The target was the YCII-related protein.

Target sequence: MPKFMVFIPGNADSEAGIMPPTDLFEVMSAYNEQLAKAGVLLAAEGLTPTSAGAKVRFDDAERRTVVDGPFTEAKEIVAGYWLLQASSLEEALEWVKRAPFAGGLTLEVRPIASMDDLGPEFTPELREAEQQLRQQLGE

Starting minibinder sequence: GFPYVNYEELSEEERPVYLEMMKEMAEKAALRREEMEENGGDDEDEERFRRIFMRDFEEMMEEFEEWRRRQ

This is the structural model for those sequences.
Amino acid sequence: MPKFMVFIPGNADSEAGIMPPTDLFEVMSAYNEQLAKAGVLLAAEGLTPTSAGAKVRFDDAERRTVVDGPFTEAKEIVAGYWLLQASSLEEALEWVKRAPFAGGLTLEVRPIASMDDLGPEFTPELREAEQQLRQQLGE
Amino acid sequence: GFPYVNYEELSEEERPVYLEMMKEMAEKAALRREEMEENGGDDEDEERFRRIFMRDFEEMMEEFEEWRRRQ
Repeated sequence: MPKFMVFIPGNADSEAGIMPPTDLFEVMSAYNEQLAKAGVLLAAEGLTPTSAGAKVRFDDAERRTVVDGPFTEAKEIVAGYWLLQASSLEEALEWVKRAPFAGGLTLEVRPIASMDDLGPEFTPELREAEQQLRQQLGE
Repeated sequence: GFPYVNYEELSEEERPVYLEMMKEMAEKAALRREEMEENGGDDEDEERFRRIFMRDFEEMMEEFEEWRRRQ
């Protein structure tokens, strides 16, 4: 079944470590349970502020640089995500539209590439190896 | 259409009702899933389950919205 990443954006409050109010937690927890009971929700997680994170920059063949947060020059910050499964993007969008978020929020919904989307450079041997790895990691 | 909910627009009186209706929906869905699994539960059954779930959820939210209008 197709899978979809849903990116929930951060803002100045989330970057400052200001938690959502209790009423948002309660309402969103109830909605996540509906997605789970429907068989749509595979994962849902919040992320820490970027000040708690880092980037690894691959400068060249011999150099990797760790760049600590906060990521003050980033135009878009991810504060959380859903991983969904549904028959189509259209269906996934209907589930996302029904979430009880406040106005002014924009969530990005993007199909996760299947092995069939990877083109001919992803050989049959590579496909078999990837399938075995996925079984080992997530079943 | 579907009666969308914005959490900031739920009053202190409305929020518990919303949460209780969500709990009832989850219980109903569990019973429907048990029935589907007793009858095989293939991919076509899973898709039908999601369609029925969406319709049940929409119906529940319409009932919630009607309740809100009467308050």

All structures and changes in binding were predicted by computation, and none was checked by experiment.

The first replacement was Arg15→Glu, in the binder's first helix, where arginine formed a salt bridge with target Asp23 and lay against Val27. With it, the binder was predicted to grip the target worse, and the starting sequence remained the working design. Glutamate still touched both residues, but probably suffered repulsion from target Asp23 and Glu26. Binder Phe2 and Tyr4 also lost their target contacts.

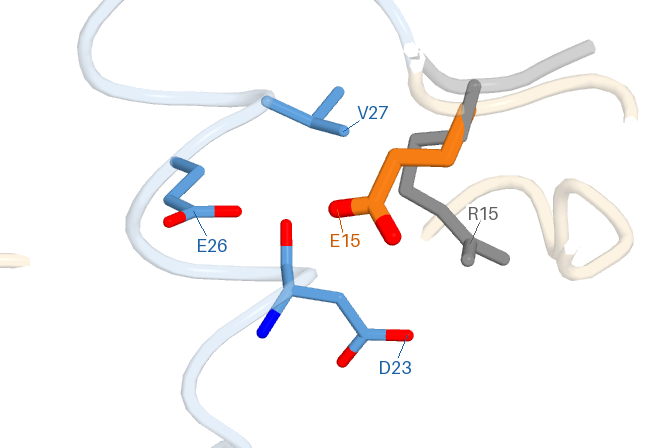
Arg15→Glu, with the old side chain in gray, the new one in orange, and target Asp23, Glu26 and Val27 in blue. Here and below, any dashes link polar atoms that lie close in one sampled model; some don't hold up in repeat predictions, and the text doesn't count them.

Arg15→Asn put a short, neutral side chain in place of the same salt-bridging arginine. Set against the working design, its predicted binding was far inferior. No reliable complex emerged, but asparagine may have been too short to cover target Asp23 and Val27.

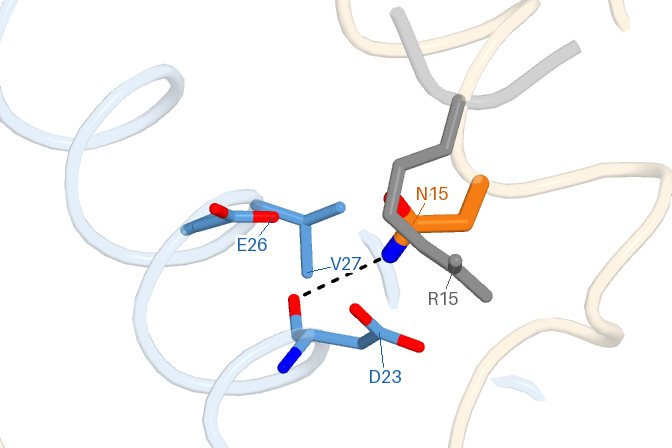
Arg15→Asn beside target Asp23, Glu26 and Val27.

Ala26→Glu enlarged a first-helix residue that rested against target Glu33 and Lys37. Modelled with the target, this variant appeared to be a much weaker binder. Its placement was uncertain; the site possibly lacked room for a long, charged side chain.

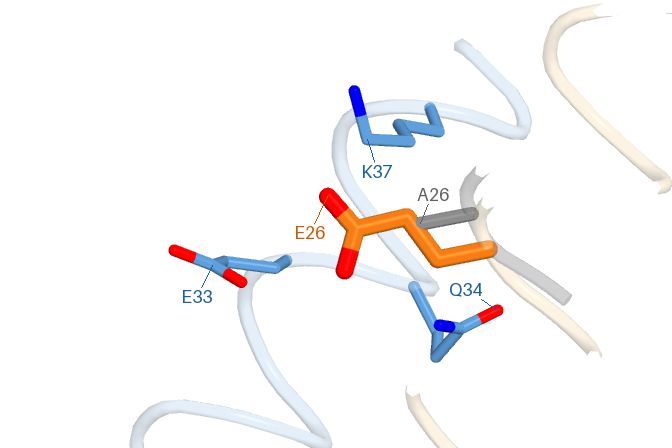
Ala26→Glu with target Glu33, Gln34 and Lys37.

Met22→Val altered a first-helix residue that contacted target Ala30, Tyr31 and Gln34 and hydrogen-bonded to Gln34 through its backbone. Relative to the working design, computed affinity was sharply lowered. The binder could not be placed with confidence, and short, branched valine plausibly failed to fill the space methionine had occupied.

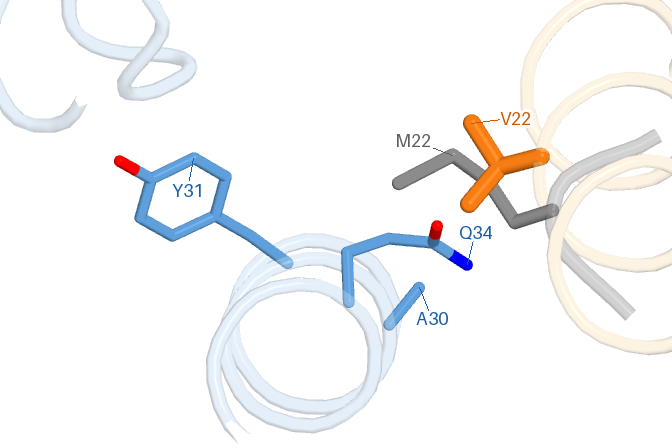
Met22→Val with target Ala30, Tyr31 and Gln34.

Arg33→Thr changed a first-helix residue that only grazed target Lys37, Ala38 and Gly39. Once it was made, the predicted interaction was severely undermined. No dependable binding arrangement was found, and arginine's marginal contacts did not explain so large a loss.

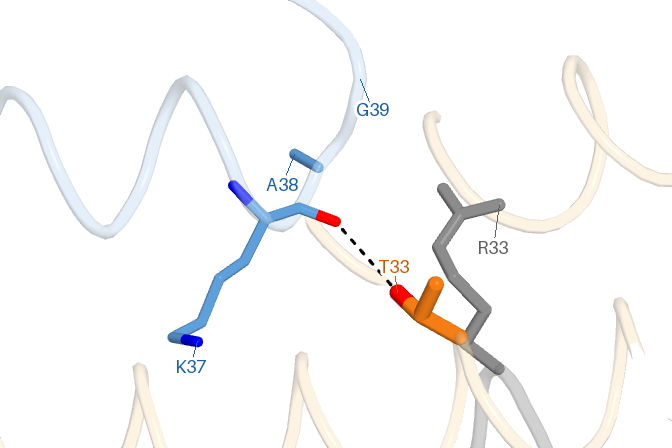
Arg33→Thr near target Lys37, Ala38 and Gly39.

Glu8→Leu lay in the binder's N-terminal loop, where glutamate touched target Ala102. With leucine there, the binder was expected to hold the target much less well. The modelled complex was unreliable, although this loop position may have suited a polar side chain better.

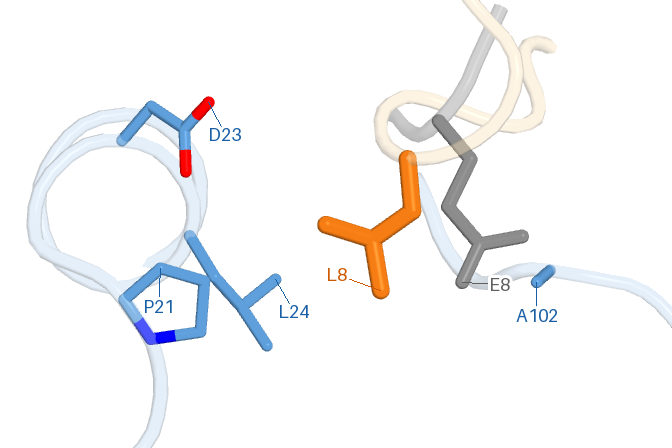
Glu8→Leu with target Pro21, Asp23, Leu24 and Ala102.

Glu8→Val placed a smaller hydrophobic residue at the same contact with target Ala102. Its computed binding was far inferior to that of the working design. Again no clear pose emerged, suggesting that the loss of glutamate mattered more than the shape of its substitute.

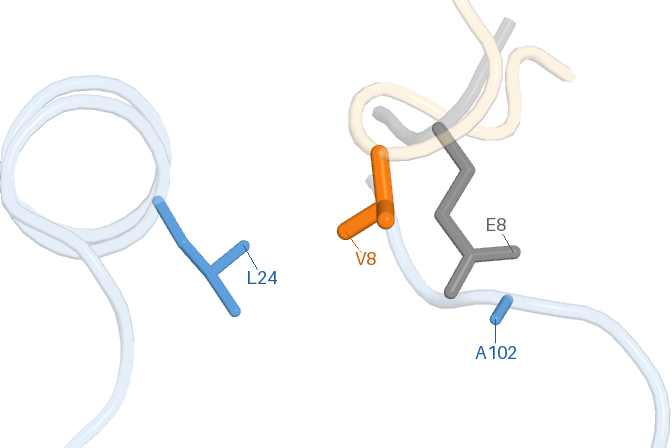
Glu8→Val beside target Leu24 and Ala102.

Arg50→Tyr, in the second helix, removed an arginine that lay against target Met1 and Val40 and formed a salt bridge with Glu91. In the model, the variant seemed a much weaker binder. Its position on the target was unresolved, and loss of the charge pair was a plausible cause.

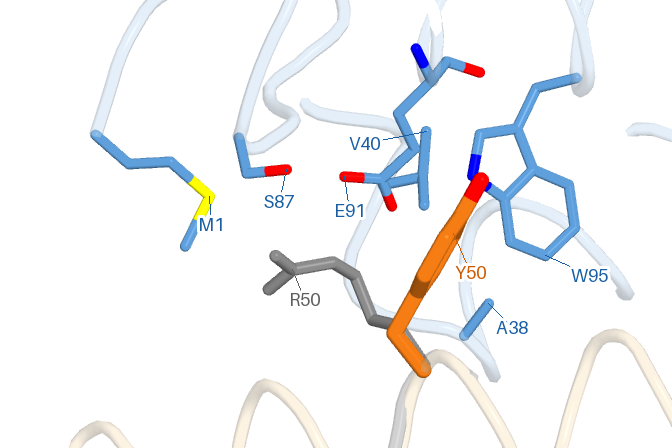
Arg50→Tyr, laid onto the earlier design's pose, with target Met1, Val40, Glu91 and Trp95.

Phe53→Tyr added a hydroxyl to a second-helix ring seated among target Gln34, Lys37, Ala38 and Trp95. Predicted affinity was raised, and this variant became the working design. Tyrosine kept those contacts and added hydrogen bonds to the side chain and backbone of Gln34, which probably accounted for the gain. Elsewhere, binder Tyr7 gained a hydrogen bond to target Asp23, and binder Leu19 took over from Tyr18 against target Val27.

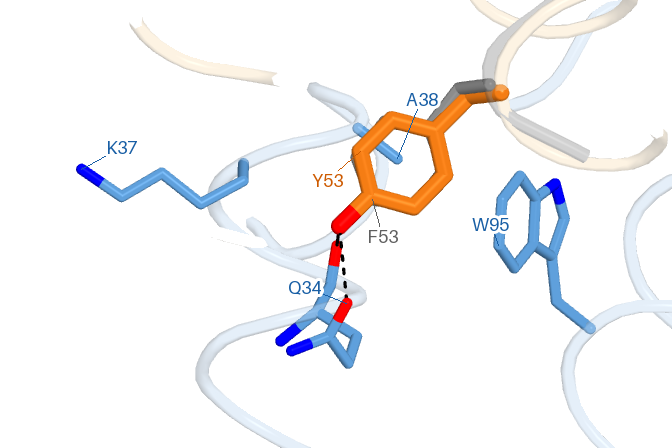
Phe53→Tyr among target Gln34, Lys37, Ala38 and Trp95.

Met22→Leu exchanged the methionine lying against target Ala30, Tyr31 and Gln34 for a residue of similar size. After this replacement, the modelled interaction was greatly weakened. Leucine retained the Ala30 and Gln34 contacts but lost Tyr31, and a new salt bridge between binder Glu58 and target Arg98 did not compensate. Together with the valine result, this suggested a need for methionine's unbranched reach.

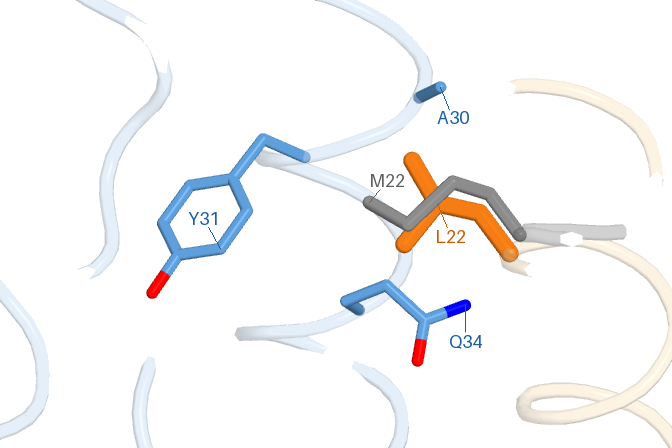
Met22→Leu with target Ala30, Tyr31 and Gln34.

Glu58→Asp shortened a second-helix residue that had no consistent target contact in the working design. With aspartate, the binder was predicted to grip the target better, and the replacement was carried forward alongside Tyr53. Asp58 formed a salt bridge with target Arg98, perhaps because the shorter side chain held its charge in place more steadily. Binder Phe57 also came to touch target Gln34.

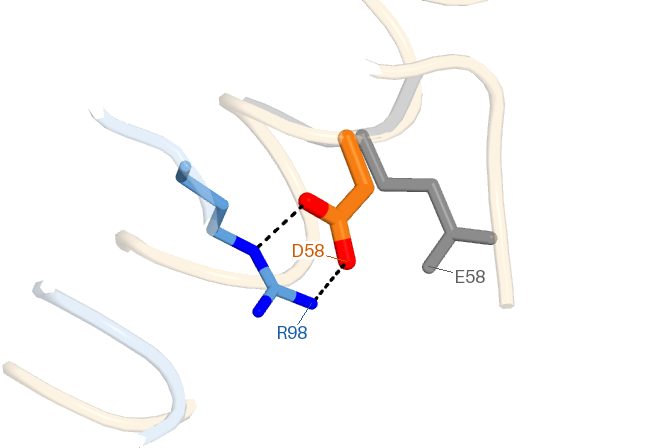
Glu58→Asp beside target Arg98.

Arg15→Phe substituted an aromatic ring for the arginine that paired with target Asp23 and touched Val27. Its predicted binding was indistinguishable from that of the working design, and it was not kept. The ring lay across target Asp23, Glu26 and Val27, while binder Val5 and Tyr18 reached target Pro100 and binder Tyr7 lost its bond to Asp23. Added packing apparently offset the missing salt bridge, as it had not with glutamate or asparagine.

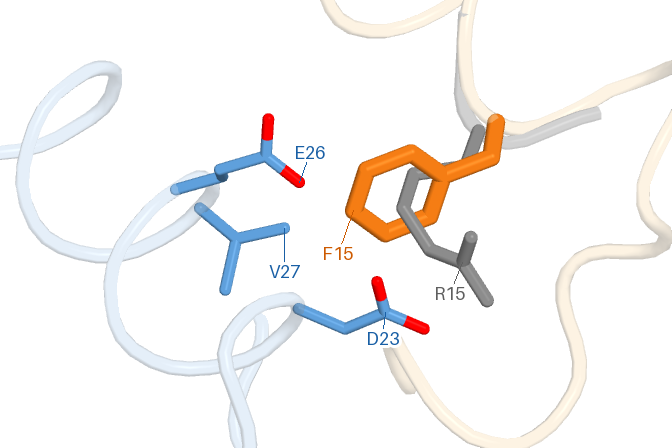
Arg15→Phe with target Asp23, Glu26 and Val27.

Asn6→Glu changed a binder loop residue that touched target Ala102. Modelled in the complex, the variant seemed no different as a binder, and Asn6 was retained. Glutamate kept that contact and hydrogen-bonded to the backbone of target Gly103. Binder Arg15, however, lost its packing against target Asp23 and Val27, which may have cancelled the benefit.

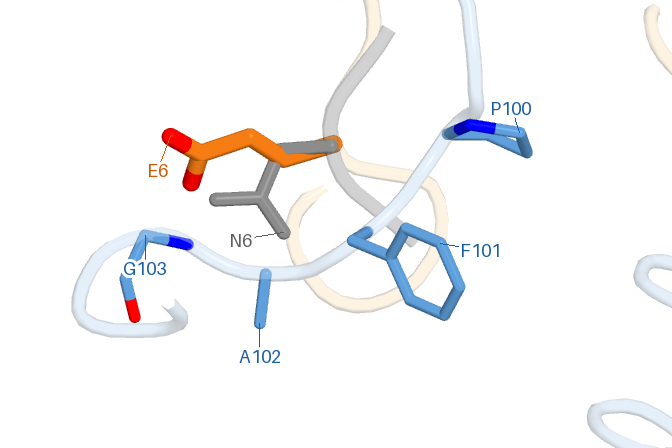
Asn6→Glu with target Pro100, Phe101, Ala102 and Gly103.

Arg50→Tyr was then made with Tyr53 and Asp58 in place, where arginine still contacted target Met1, Val40 and Glu91. Relative to the working design, expected affinity was greatly lowered. Tyrosine lay against target Glu91 and Glu94, but the salt bridge and the Met1 and Val40 contacts were gone, probably explaining the decline. Binder Met22 also lost its backbone hydrogen bond to target Gln34.

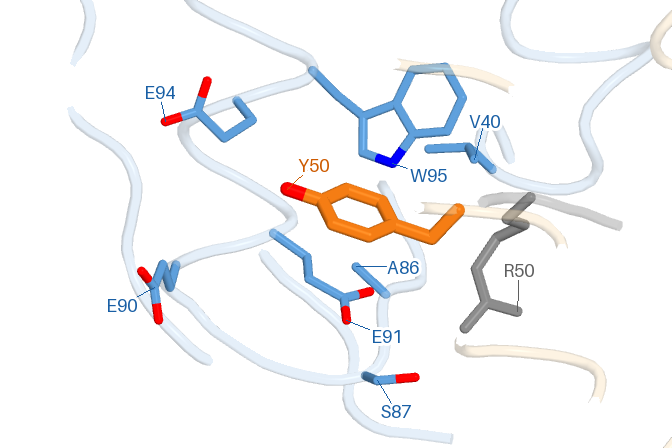
Arg50→Tyr with target Val40, Glu91, Glu94 and Trp95.

Asp58→Tyr exchanged the partner of target Arg98 for a bulky, neutral ring. Once it was made, the computed interaction was badly undermined. No trustworthy pose was obtained, and both the lost charge and the added bulk could have contributed.

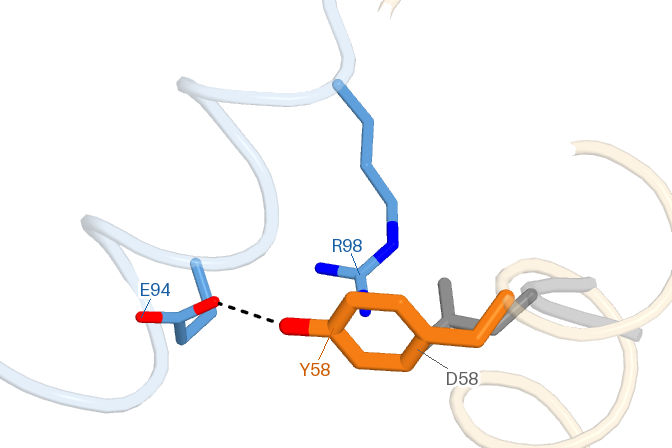
Asp58→Tyr near target Glu94 and Arg98.

Arg50→His put a shorter, largely neutral side chain where arginine met target Met1, Val40 and Glu91. With histidine, the binder's predicted grip was far worse. Histidine nevertheless kept these neighbors and hydrogen-bonded to target Glu91 and the backbones of Ala38 and Gly39. These bonds apparently could not replace the salt bridge, though binder Tyr7 also lost its hydrogen bond to target Asp23.

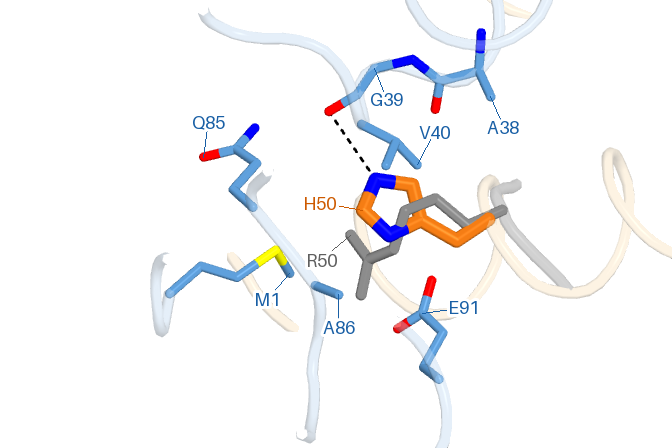
Arg50→His with target Met1, Ala38, Gly39, Val40 and Glu91.

Leu19→Asn introduced a polar group where the first helix leaned on target Glu26 and Val27. Compared with the working design, its modelled binding was far inferior. Asparagine only brushed those residues and target Ala30, pointing to lost hydrophobic packing as the likely reason.

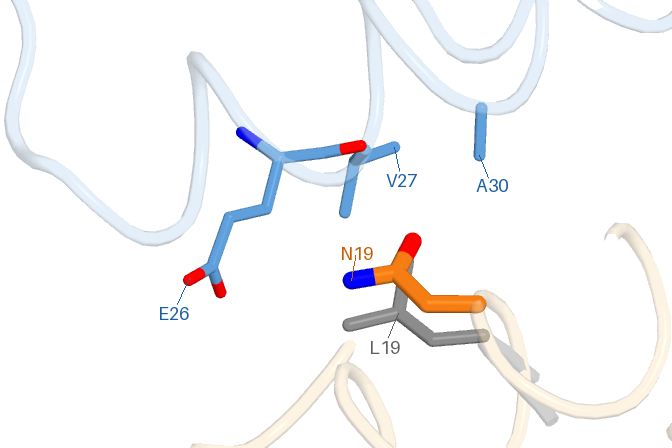
Leu19→Asn beside target Glu26, Val27 and Ala30.

Arg50→Leu placed a purely hydrophobic residue where arginine touched target Met1 and Val40 and paired with Glu91. Modelled with the target, this variant appeared to bind much more weakly. Its pose was uncertain, but the result agreed with tyrosine and histidine in suggesting that the position needed a long, positively charged side chain.

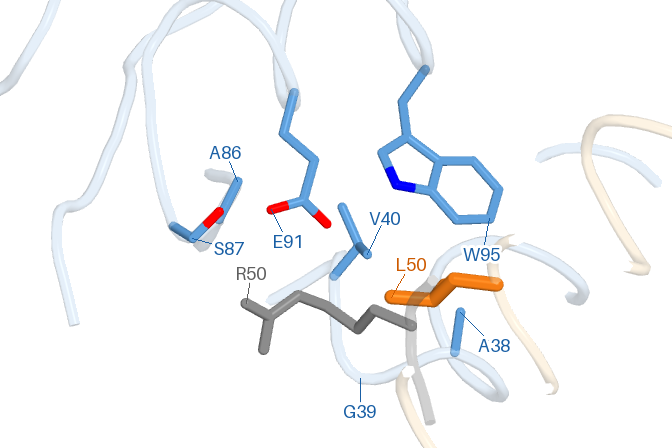
Arg50→Leu with target Val40, Glu91 and Trp95.

The best design carried Phe53→Tyr and Glu58→Asp. It was predicted to bind far better than the starting sequence, and its interface was modelled with confidence.

Final sequence: GFPYVNYEELSEEERPVYLEMMKEMAEKAALRREEMEENGGDDEDEERFRRIYMRDFDEMMEEFEEWRRRQ

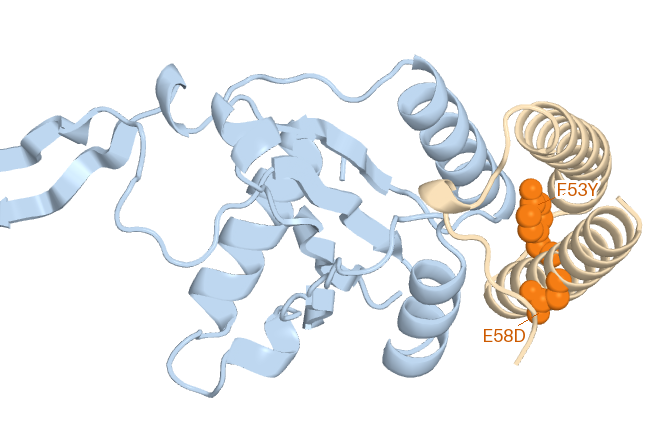
The whole final complex, with the target in pale blue, the binder in pale orange, and the Phe53→Tyr and Glu58→Asp side chains as orange spheres.

Overall, the predictions favored a binder with a closely packed center flanked by matched charges. At the center, they favored Tyr53, which packed against target Trp95 and hydrogen-bonded to Gln34, together with an unbranched binder Met22 reaching target Tyr31. A hydrophobic Leu19 and a small Ala26 on the binder were also preferred. Binder Tyr7, Phe49, Met54 and Phe57 contributed further contacts but were never varied. Around this center, the preferred pairs were binder Arg50 with target Glu91 and binder Asp58 with target Arg98. Binder position 15 accepted either arginine or phenylalanine, and position 6 either asparagine or glutamate.

The predictions disfavored acidic or short polar residues at binder position 15, asparagine at 19, branched side chains at 22, glutamate at 26, and uncharged replacements at 50 or 58. They also disfavored hydrophobic residues at position 8 and threonine at 33, so sparse contact with the target did not make a position safe to change.